Side-chain changes in a minibinder against integration host factor subunit beta

The target was the beta subunit of integration host factor, a bacterial DNA-bending protein: MIKSELVQKLVDENPHLFQKDIENIVGAILNEMGDALARGDRVELRGFGAFSIKNRPARVGRNPRTGEKVAVSEKYVPQFKAGKEIRERLNR

The starting binder was an 85-residue design with three helices: SDFSLNLDLENPAEYRLAMSLMRIMLEEIEKKLEEDDDPDEEEIEMLRELQAEYEEIEKNKKSSPAEVEMVLFGILGMFIALEAQ

Computed backbone of the complex, before any changes:
């Protein structure tokens, strides 16, 4: 999904907000977080935890339907570490 | 580096926007993982946890603005990380 499609969906569901305001919010989110993660930086979200990107090296996997070997390319996956506050809520 | 959103979640209009954003991003995350032939188990678990947090916010109680912002950041971080590469 690209930014303009996201903005349009939000405008459609939130007709009480100006499109310019929605564009500014989405732009701030995507530009700042996306730039940090694209650089490989760790993004700390106060009160929630930290996000980073983990490199999963290329490997040979298997198609779960057929059992056939497949090449699985290198992939960057999100890794999240919950902060103390949210972890305590989850561990009731 | 610290990141914060300029949203006032005590404002009902901005709260509604946050809820829409969370729902839309969870749908895109789920779609992306469903298209993956060999999805990472950590990604699937994270999606399940974020979906559960969203459902808690939507269904049963008013969560505090801090709690809503916290779950929103998690969902956005996951979406952006998946879109980045």
């Amino acid at each position: 999904m690209i930014k303009s499609e996201l903005v349009q969906k939000l405008v459609d569901e939130n007709p009480h907000l100006f499109q310019k305001d929605i564009e500014n919010i989405v732009g701030a989110i995507l530009n700042e977080m996306g730039d940090a993660l694209a650089r490989g930086d760790r993004v700390e979200l106060r009160g929630f935890g930290a996000f980073s990107i983990k490199n999963r090296p290329a490997r040979v996997g298997r198609n779960p339907r057929t059992g056939e070997k497949v090449a699985v390319s290198e992939k960057y996956v999100p890794q999240f570490k919950a902060g103390k506050e949210i972890r305590e809520r989850l561990n009731r | 580096s610290d990141f914060s959103l300029n949203l006032d979640l005590e404002n009902p209009a901005e709260y509604r926007l946050a809820m829409s954003l969370m729902r839309i991003m969870l749908e895109e995350i789920e779609k992306k993982l469903e298209e993956d032939d060999d999805p990472d188990e950590e990604e699937i678990e994270m999606l399940r946890e974020l979906q559960a947090e969203y459902e808690e916010i939507e269904k049963n109680k008013k969560s505090s603005p801090a709690e809503v912002e916290m779950v929103l950041f998690g969902i956005l971080g996951m979406f952006i990380a998946l879109e980045a590469q």

In the starting model, the binder's N-terminal loop and first and third helices covered a hydrophobic target surface that included Leu6, Ile29, Met33 and Leu45. Acidic binder residues in and just before the second helix paired with target Lys75. All structures and binding outcomes here were computed, not measured. Each candidate was made from, and compared with, the best design so far, called the parent sequence.

Introduced into the binder, Asp38Asn gave a predicted affinity that was conserved. This loop residue only grazed target Arg56 and Val72 as aspartate, and target Lys75 as asparagine, so there seemed little to lose. The parent sequence stayed as it was.

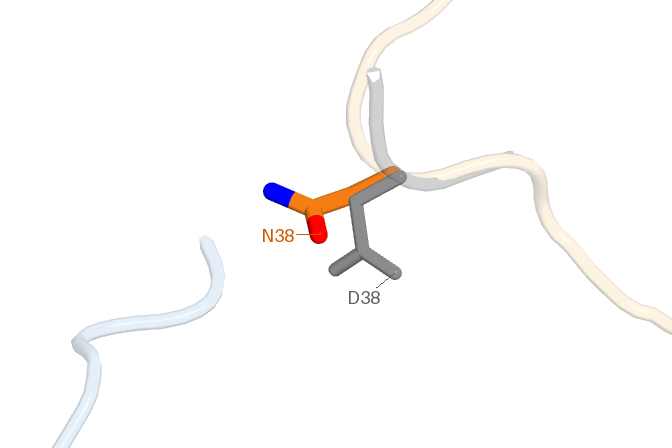
Asp38Asn, with the old side chain (gray) overlaid on the new (orange); target residues, blue elsewhere, were too distant to draw. Only one of the repeated predictions is pictured each time, with dashes for its possible hydrogen bonds; some don't hold up in repeat predictions, and the text doesn't count them.

Variant Asn6Pro, modelled against the target, showed a gain in affinity. Asparagine had no stable partner, whereas proline lay against target Ile25 and Ile29. Its nonpolar ring probably suited that helical surface and may also have stiffened the binder's loop. This candidate became the parent sequence.

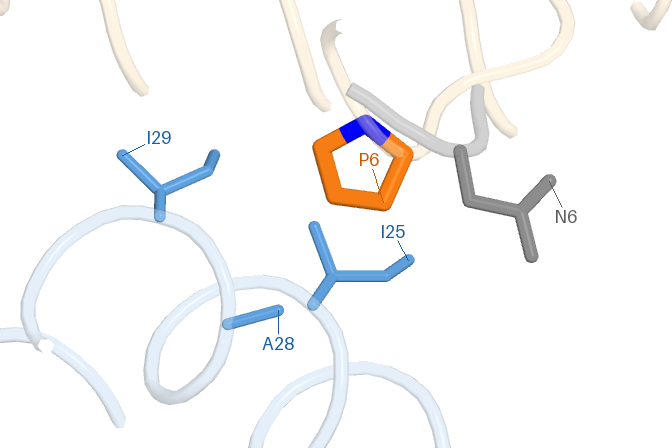
Asn6Pro beside target Ile25, Ala28 and Ile29.

In silico, the affinity of Asp38Asn, tried on this new background, was on par with the parent sequence. Here the aspartate had a salt bridge to target Arg56 and a backbone hydrogen bond to target Lys75. Asparagine lost both, suggesting that they added little, and it was not kept.

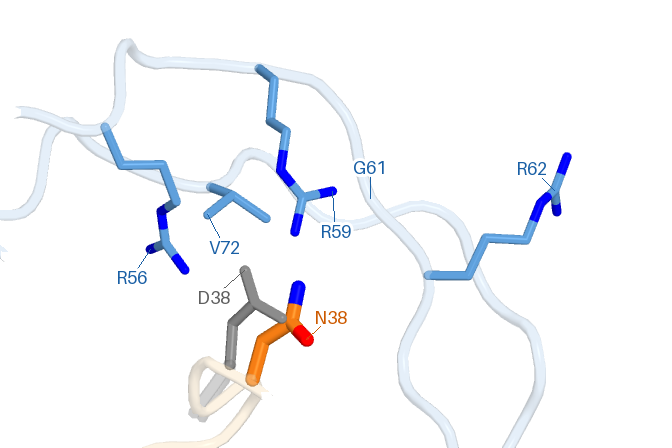
Asp38Asn with target Arg56, Arg59, Arg62 and Val72.

With Glu28Asp and Glu69Ala installed, the design was predicted to be a far superior binder. In the first helix, the shorter Asp28 still touched target Met1 and added a hydrogen bond to its backbone. Position 69, in the third helix, only brushed target Leu45 either way, although removing a charge near that leucine may have helped. Binder Ser1 also gained hydrogen bonds to target Arg39 and Asp41. Neither substitution could be credited alone, and both were carried forward.

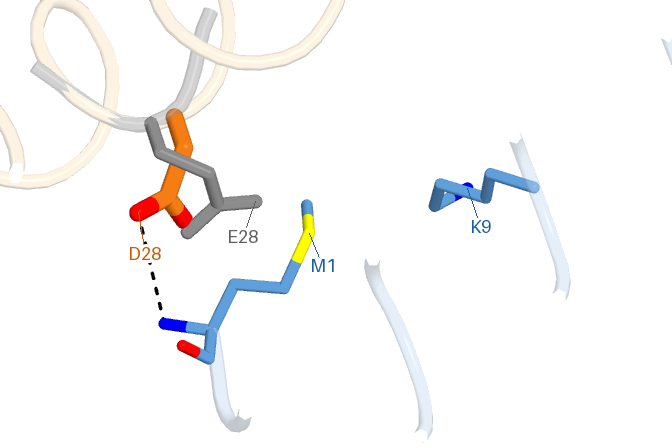
Glu28Asp with target Met1 and Lys9.

The takeaway for Met70Thr with Met78Phe was that predicted binding improved. In the third helix, Thr70 kept methionine's contacts with target Ala82 and Ile86 but left Phe48 and Gly83. Phe78 settled against target Phe51 and Pro78, which methionine had only skimmed. Either change could have been responsible, and both entered the parent sequence.

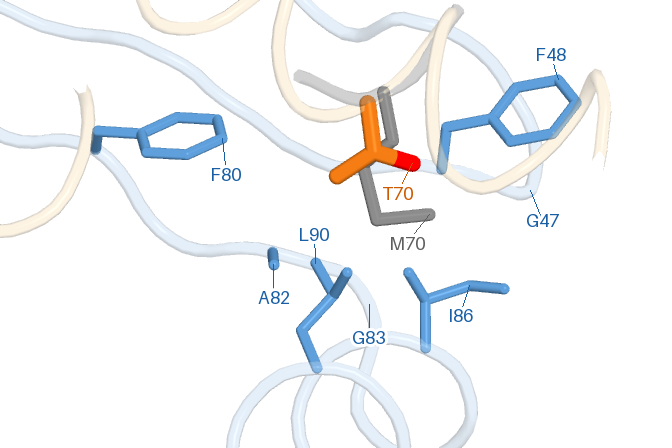
Met70Thr among target Phe48, Ala82, Gly83 and Ile86.

Introduced together, Met46Leu and Phe79Trp left the computed affinity about the same. Leu46, in the second helix, retained target Pro78 and Phe80 but lost Gln79, while Trp79 met target Met1, Leu6 and Leu30 just as phenylalanine had. Both sites appeared to tolerate similar hydrophobic side chains. Neither change was kept.

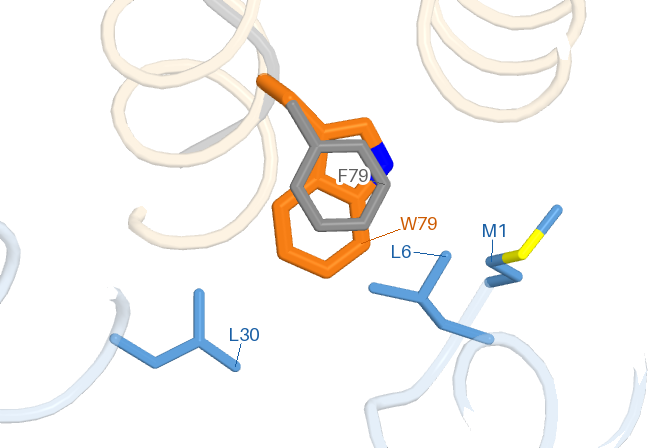
Phe79Trp with target Met1, Leu6 and Leu30.

Variant Pro6Val showed a large loss in predicted affinity. Valine kept proline's contacts with target Ala28 and Ile29 and even added Ile25, but binder Ser1 lost its hydrogen bonds to target Arg39, Asp41 and Arg42. Proline, which stayed, probably mattered for shaping the loop as well as for being nonpolar.

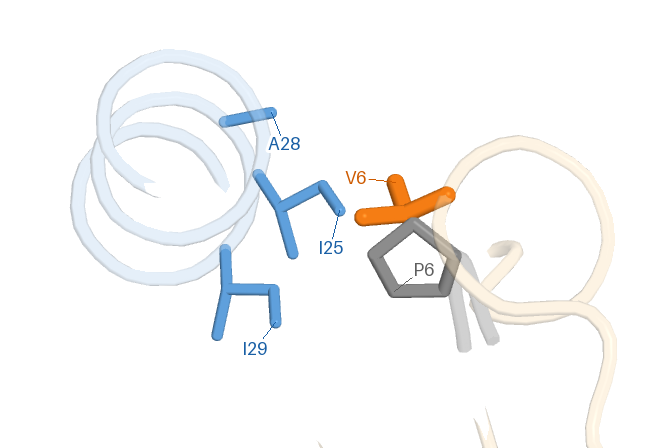
Pro6Val beside target Ile25, Ala28 and Ile29.

In silico, the affinity of the Leu5Met and Lys32Arg variant declined sharply relative to the parent sequence. Methionine lost the loop's hold on target Leu45, while arginine, in the first helix, gave up only a glancing contact with target Met1. Losing the branched leucine seemed the likelier cause, though it was not isolated. Both were dropped.

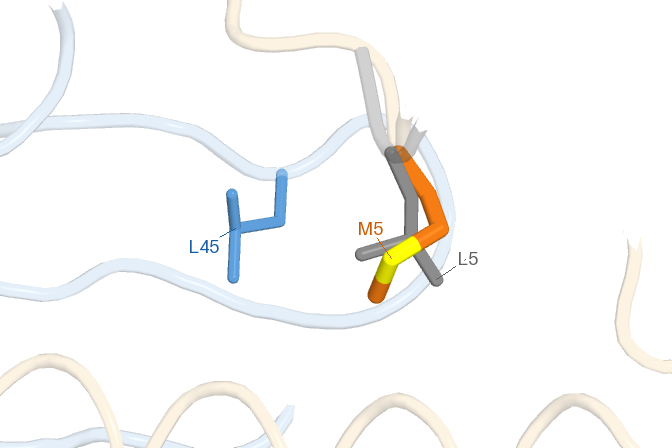
Leu5Met with target Leu45.

With Asp40Glu and Phe79Trp installed, the candidate was expected to be an equivalent binder. The longer acid preserved the loop's salt bridge to target Arg56 and its contact with Val77, and tryptophan again kept phenylalanine's partners. The parent sequence was retained.

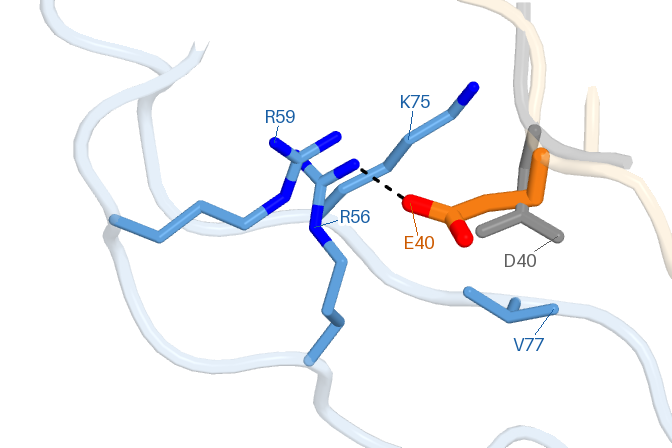
Asp40Glu with target Arg56, Arg59, Lys75 and Val77.

For Ala13Arg with Phe78Gln, the takeaway was that modelled binding deteriorated. Arg13, in the first helix, kept a backbone hydrogen bond to target His16 and added packing there. Polar Gln78 largely withdrew from target Phe51 and Pro78, a plausible cost at a nonpolar patch. The pair was discarded.

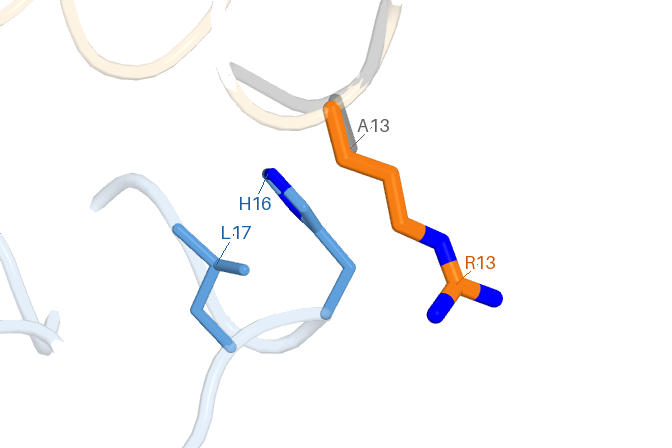
Ala13Arg with target His16 and Leu17.

Introduced into the binder, Leu5Pro and Gln85Glu severely compromised the predicted affinity. Proline lost contact with target Leu45, and binder Ser1 let go of target Arg39 and Asp41. At the binder's C-terminus, Glu85 traded a hydrogen bond to the backbone of target Tyr76 for contact with Lys75. Either end could have contributed, and neither change was kept.

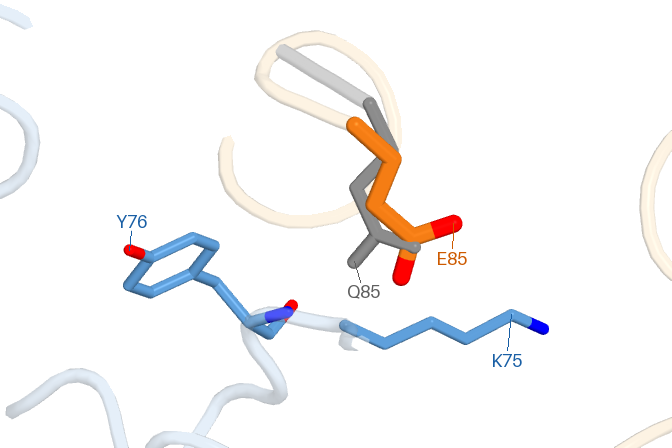
Gln85Glu with target Lys75 and Tyr76.

The variant combining Asp40Val and Ile80His showed a loss in computed affinity. Valine rested against target Lys75 and Val77 but could not form the salt bridge to Arg56. In the third helix, His80 exchanged target Leu30 for Gly34 and placed a polar ring against Met33 and Leu37. Both changes were plausible liabilities and were set aside.

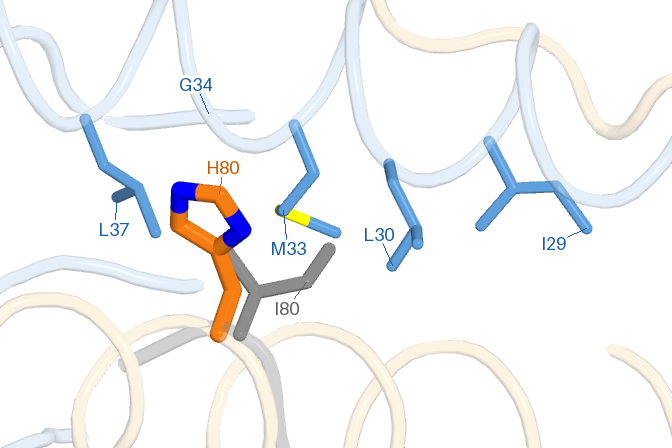
Ile80His among target Leu30, Met33, Gly34 and Leu37.

In silico, the affinity of the Leu5Ala and Phe73Ile variant fell far below that of the parent sequence. From the third helix, Phe73 had filled a target pocket whose lining included Met33, Val43, Leu45, Phe51 and Phe80. Isoleucine reached only target Leu45, which Ala5 no longer held. The underfilled pocket probably contributed, although the two effects were not separated. Neither was adopted.

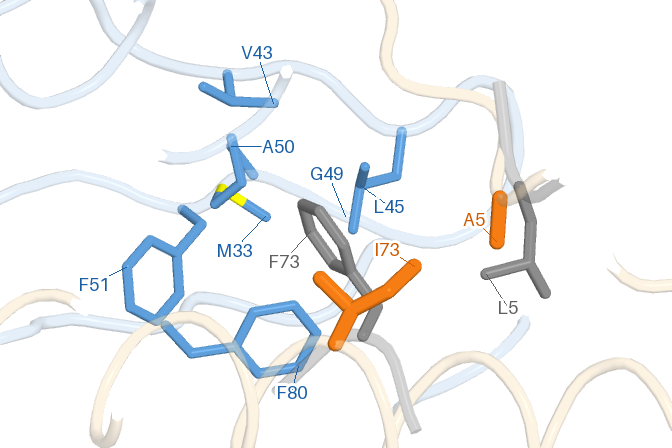
Phe73Ile and Leu5Ala with target Met33, Val43, Leu45, Phe51 and Phe80.

With Glu43Gln and Leu76Lys installed, the design was predicted to be a much inferior binder. In the second helix, Gln43 lost the salt bridge to target Lys75, though it hydrogen-bonded to the backbone of target Tyr76. In the third, Lys76 brought a charge against hydrophobic target Ile29 and Met33, probably at a desolvation cost. Both were rejected.

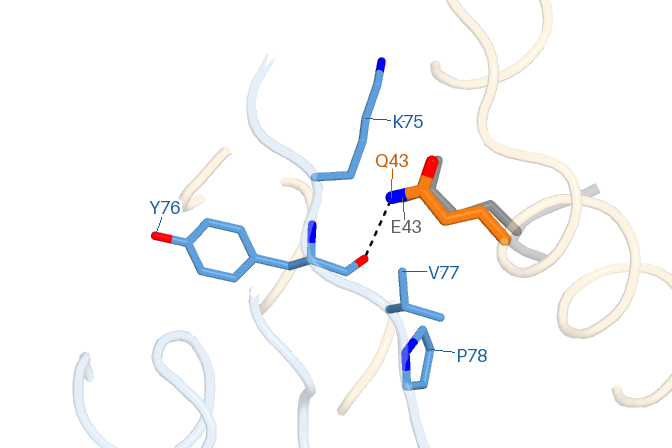
Glu43Gln with target Lys75, Tyr76, Val77 and Pro78.

The takeaway for Leu7Ile with Phe78Met was that predicted binding held steady. Ile7 kept the loop on target Ile25, while Met78 again only skimmed target Phe51 and Pro78. This hinted that the earlier paired gain owed more to Thr70 than to Phe78, unless Ile7 compensated. The parent sequence stood.

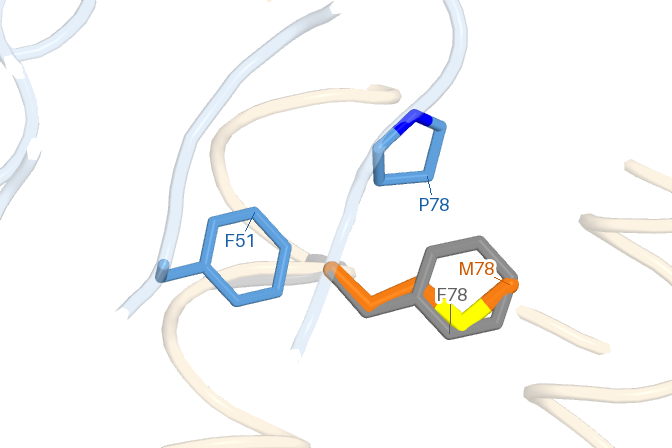
Phe78Met with target Phe51 and Pro78.

Introduced alone, Leu76Ala compromised the modelled affinity. Alanine scarcely reached target Ile29 and Met33, and binder Ser1 lost hydrogen bonds as well. Together with the lysine candidate, this suggested that the position needed both bulk and nonpolar character. Leucine stayed.

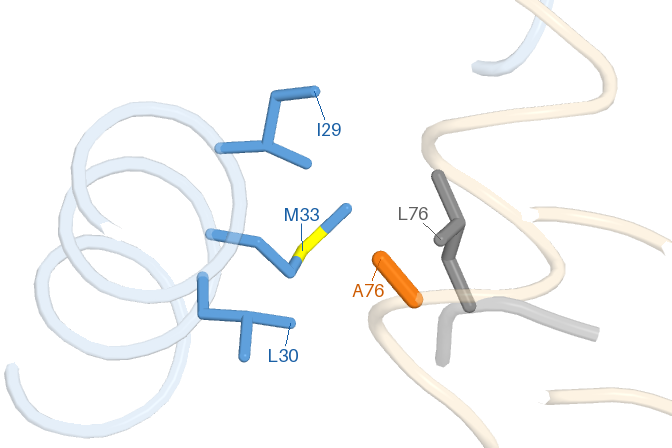
Leu76Ala with target Ile29, Leu30 and Met33.

The variant carrying Phe3Lys and Glu43Ala showed a large loss in predicted affinity. In the N-terminal loop, Phe3 had covered target Ile29, Glu32, Met33 and Val43 and paired backbones with Glu44, whereas lysine made only faint contacts. Ala43 lost target Lys75 and Pro78. A hydrophobic anchor and a salt bridge thus disappeared together, and the candidate was dropped.

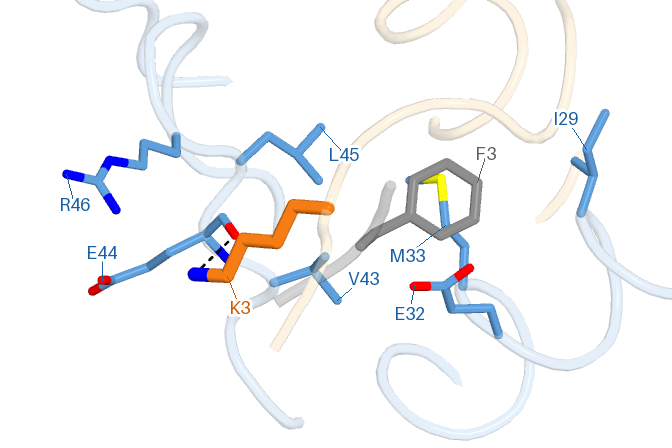
Phe3Lys with target Ile29, Glu32, Met33, Val43 and Glu44.

In silico, the affinity of the Glu53Met and Phe78Ile variant roughly matched that of the parent sequence. Met53, in the second helix, kept target Leu90 and added Arg87. Ile78 maintained contact with target Phe51 and Pro78, so an aromatic ring seemed unnecessary there. Neither was carried forward.

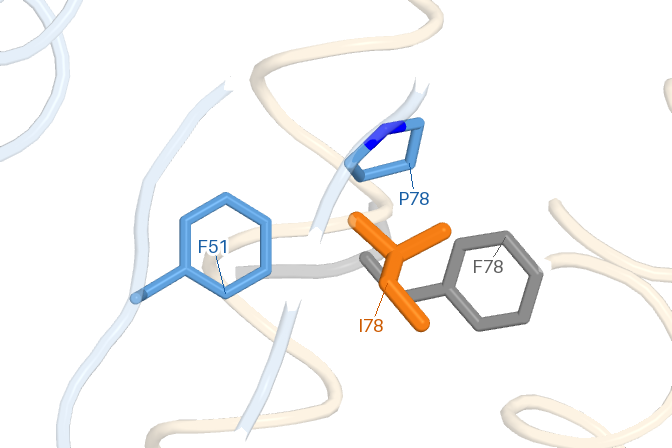
Phe78Ile with target Phe51 and Pro78.

With Glu43Asn and Glu83Leu installed, the candidate was expected to be a far inferior binder. Asn43 lost the salt bridge to target Lys75, and Leu83, in the third helix, could not replace glutamate's hydrogen bond to the backbone of target Met1. Binder Ser1 also lost hydrogen bonds, which these local changes did not explain. Both were discarded.

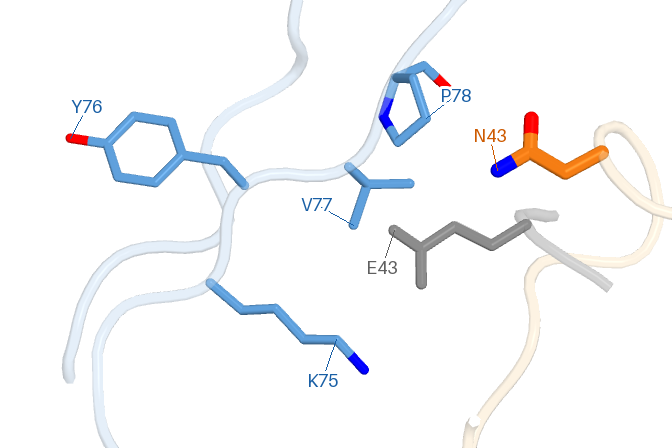
Glu43Asn with target Lys75, Tyr76, Val77 and Pro78.

The best design, predicted to bind far better than the start, carried Asn6Pro, Glu28Asp, Glu69Ala, Met70Thr and Met78Phe: SDFSLPLDLENPAEYRLAMSLMRIMLEDIEKKLEEDDDPDEEEIEMLRELQAEYEEIEKNKKSSPAEVATVLFGILGFFIALEAQ

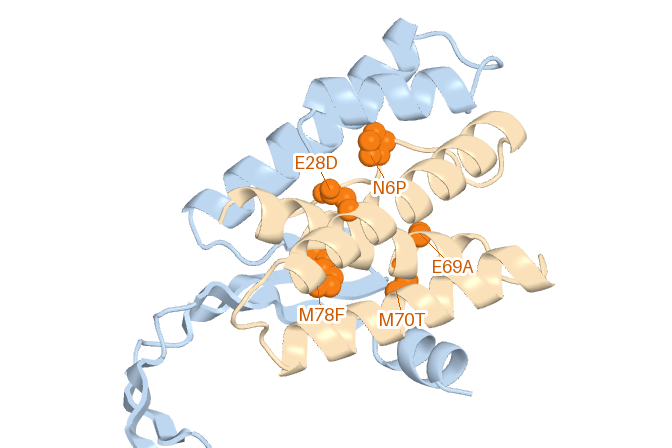
The final complex, with the target pale blue, the binder pale orange and the substituted side chains as orange spheres.

Overall, the predictions favored a binder that covered the target's hydrophobic surface around Ile29, Met33 and Leu45 with aromatic residues at positions 3 and 73, leucines at 5 and 76, isoleucine at 80 and proline at 6. Of these, only positions 6 and 76 were tested alone. They also favored Asp28 with Ala69, Thr70 with a nonpolar residue at 78, and an acid at 43 facing target Lys75. Acids at binder positions 40 and 83 had more tentative support, while positions 7, 38, 46 and 79 accepted conservative changes.

The predictions disfavored candidates that shrank the hydrophobic anchors, put polar or charged groups in their place, or neutralized binder Glu43. Most of the weaker candidates also lost hydrogen bonds from binder Ser1 to the target around Arg39 and Asp41, so the models appeared to favor an N-terminal loop that stayed firmly seated.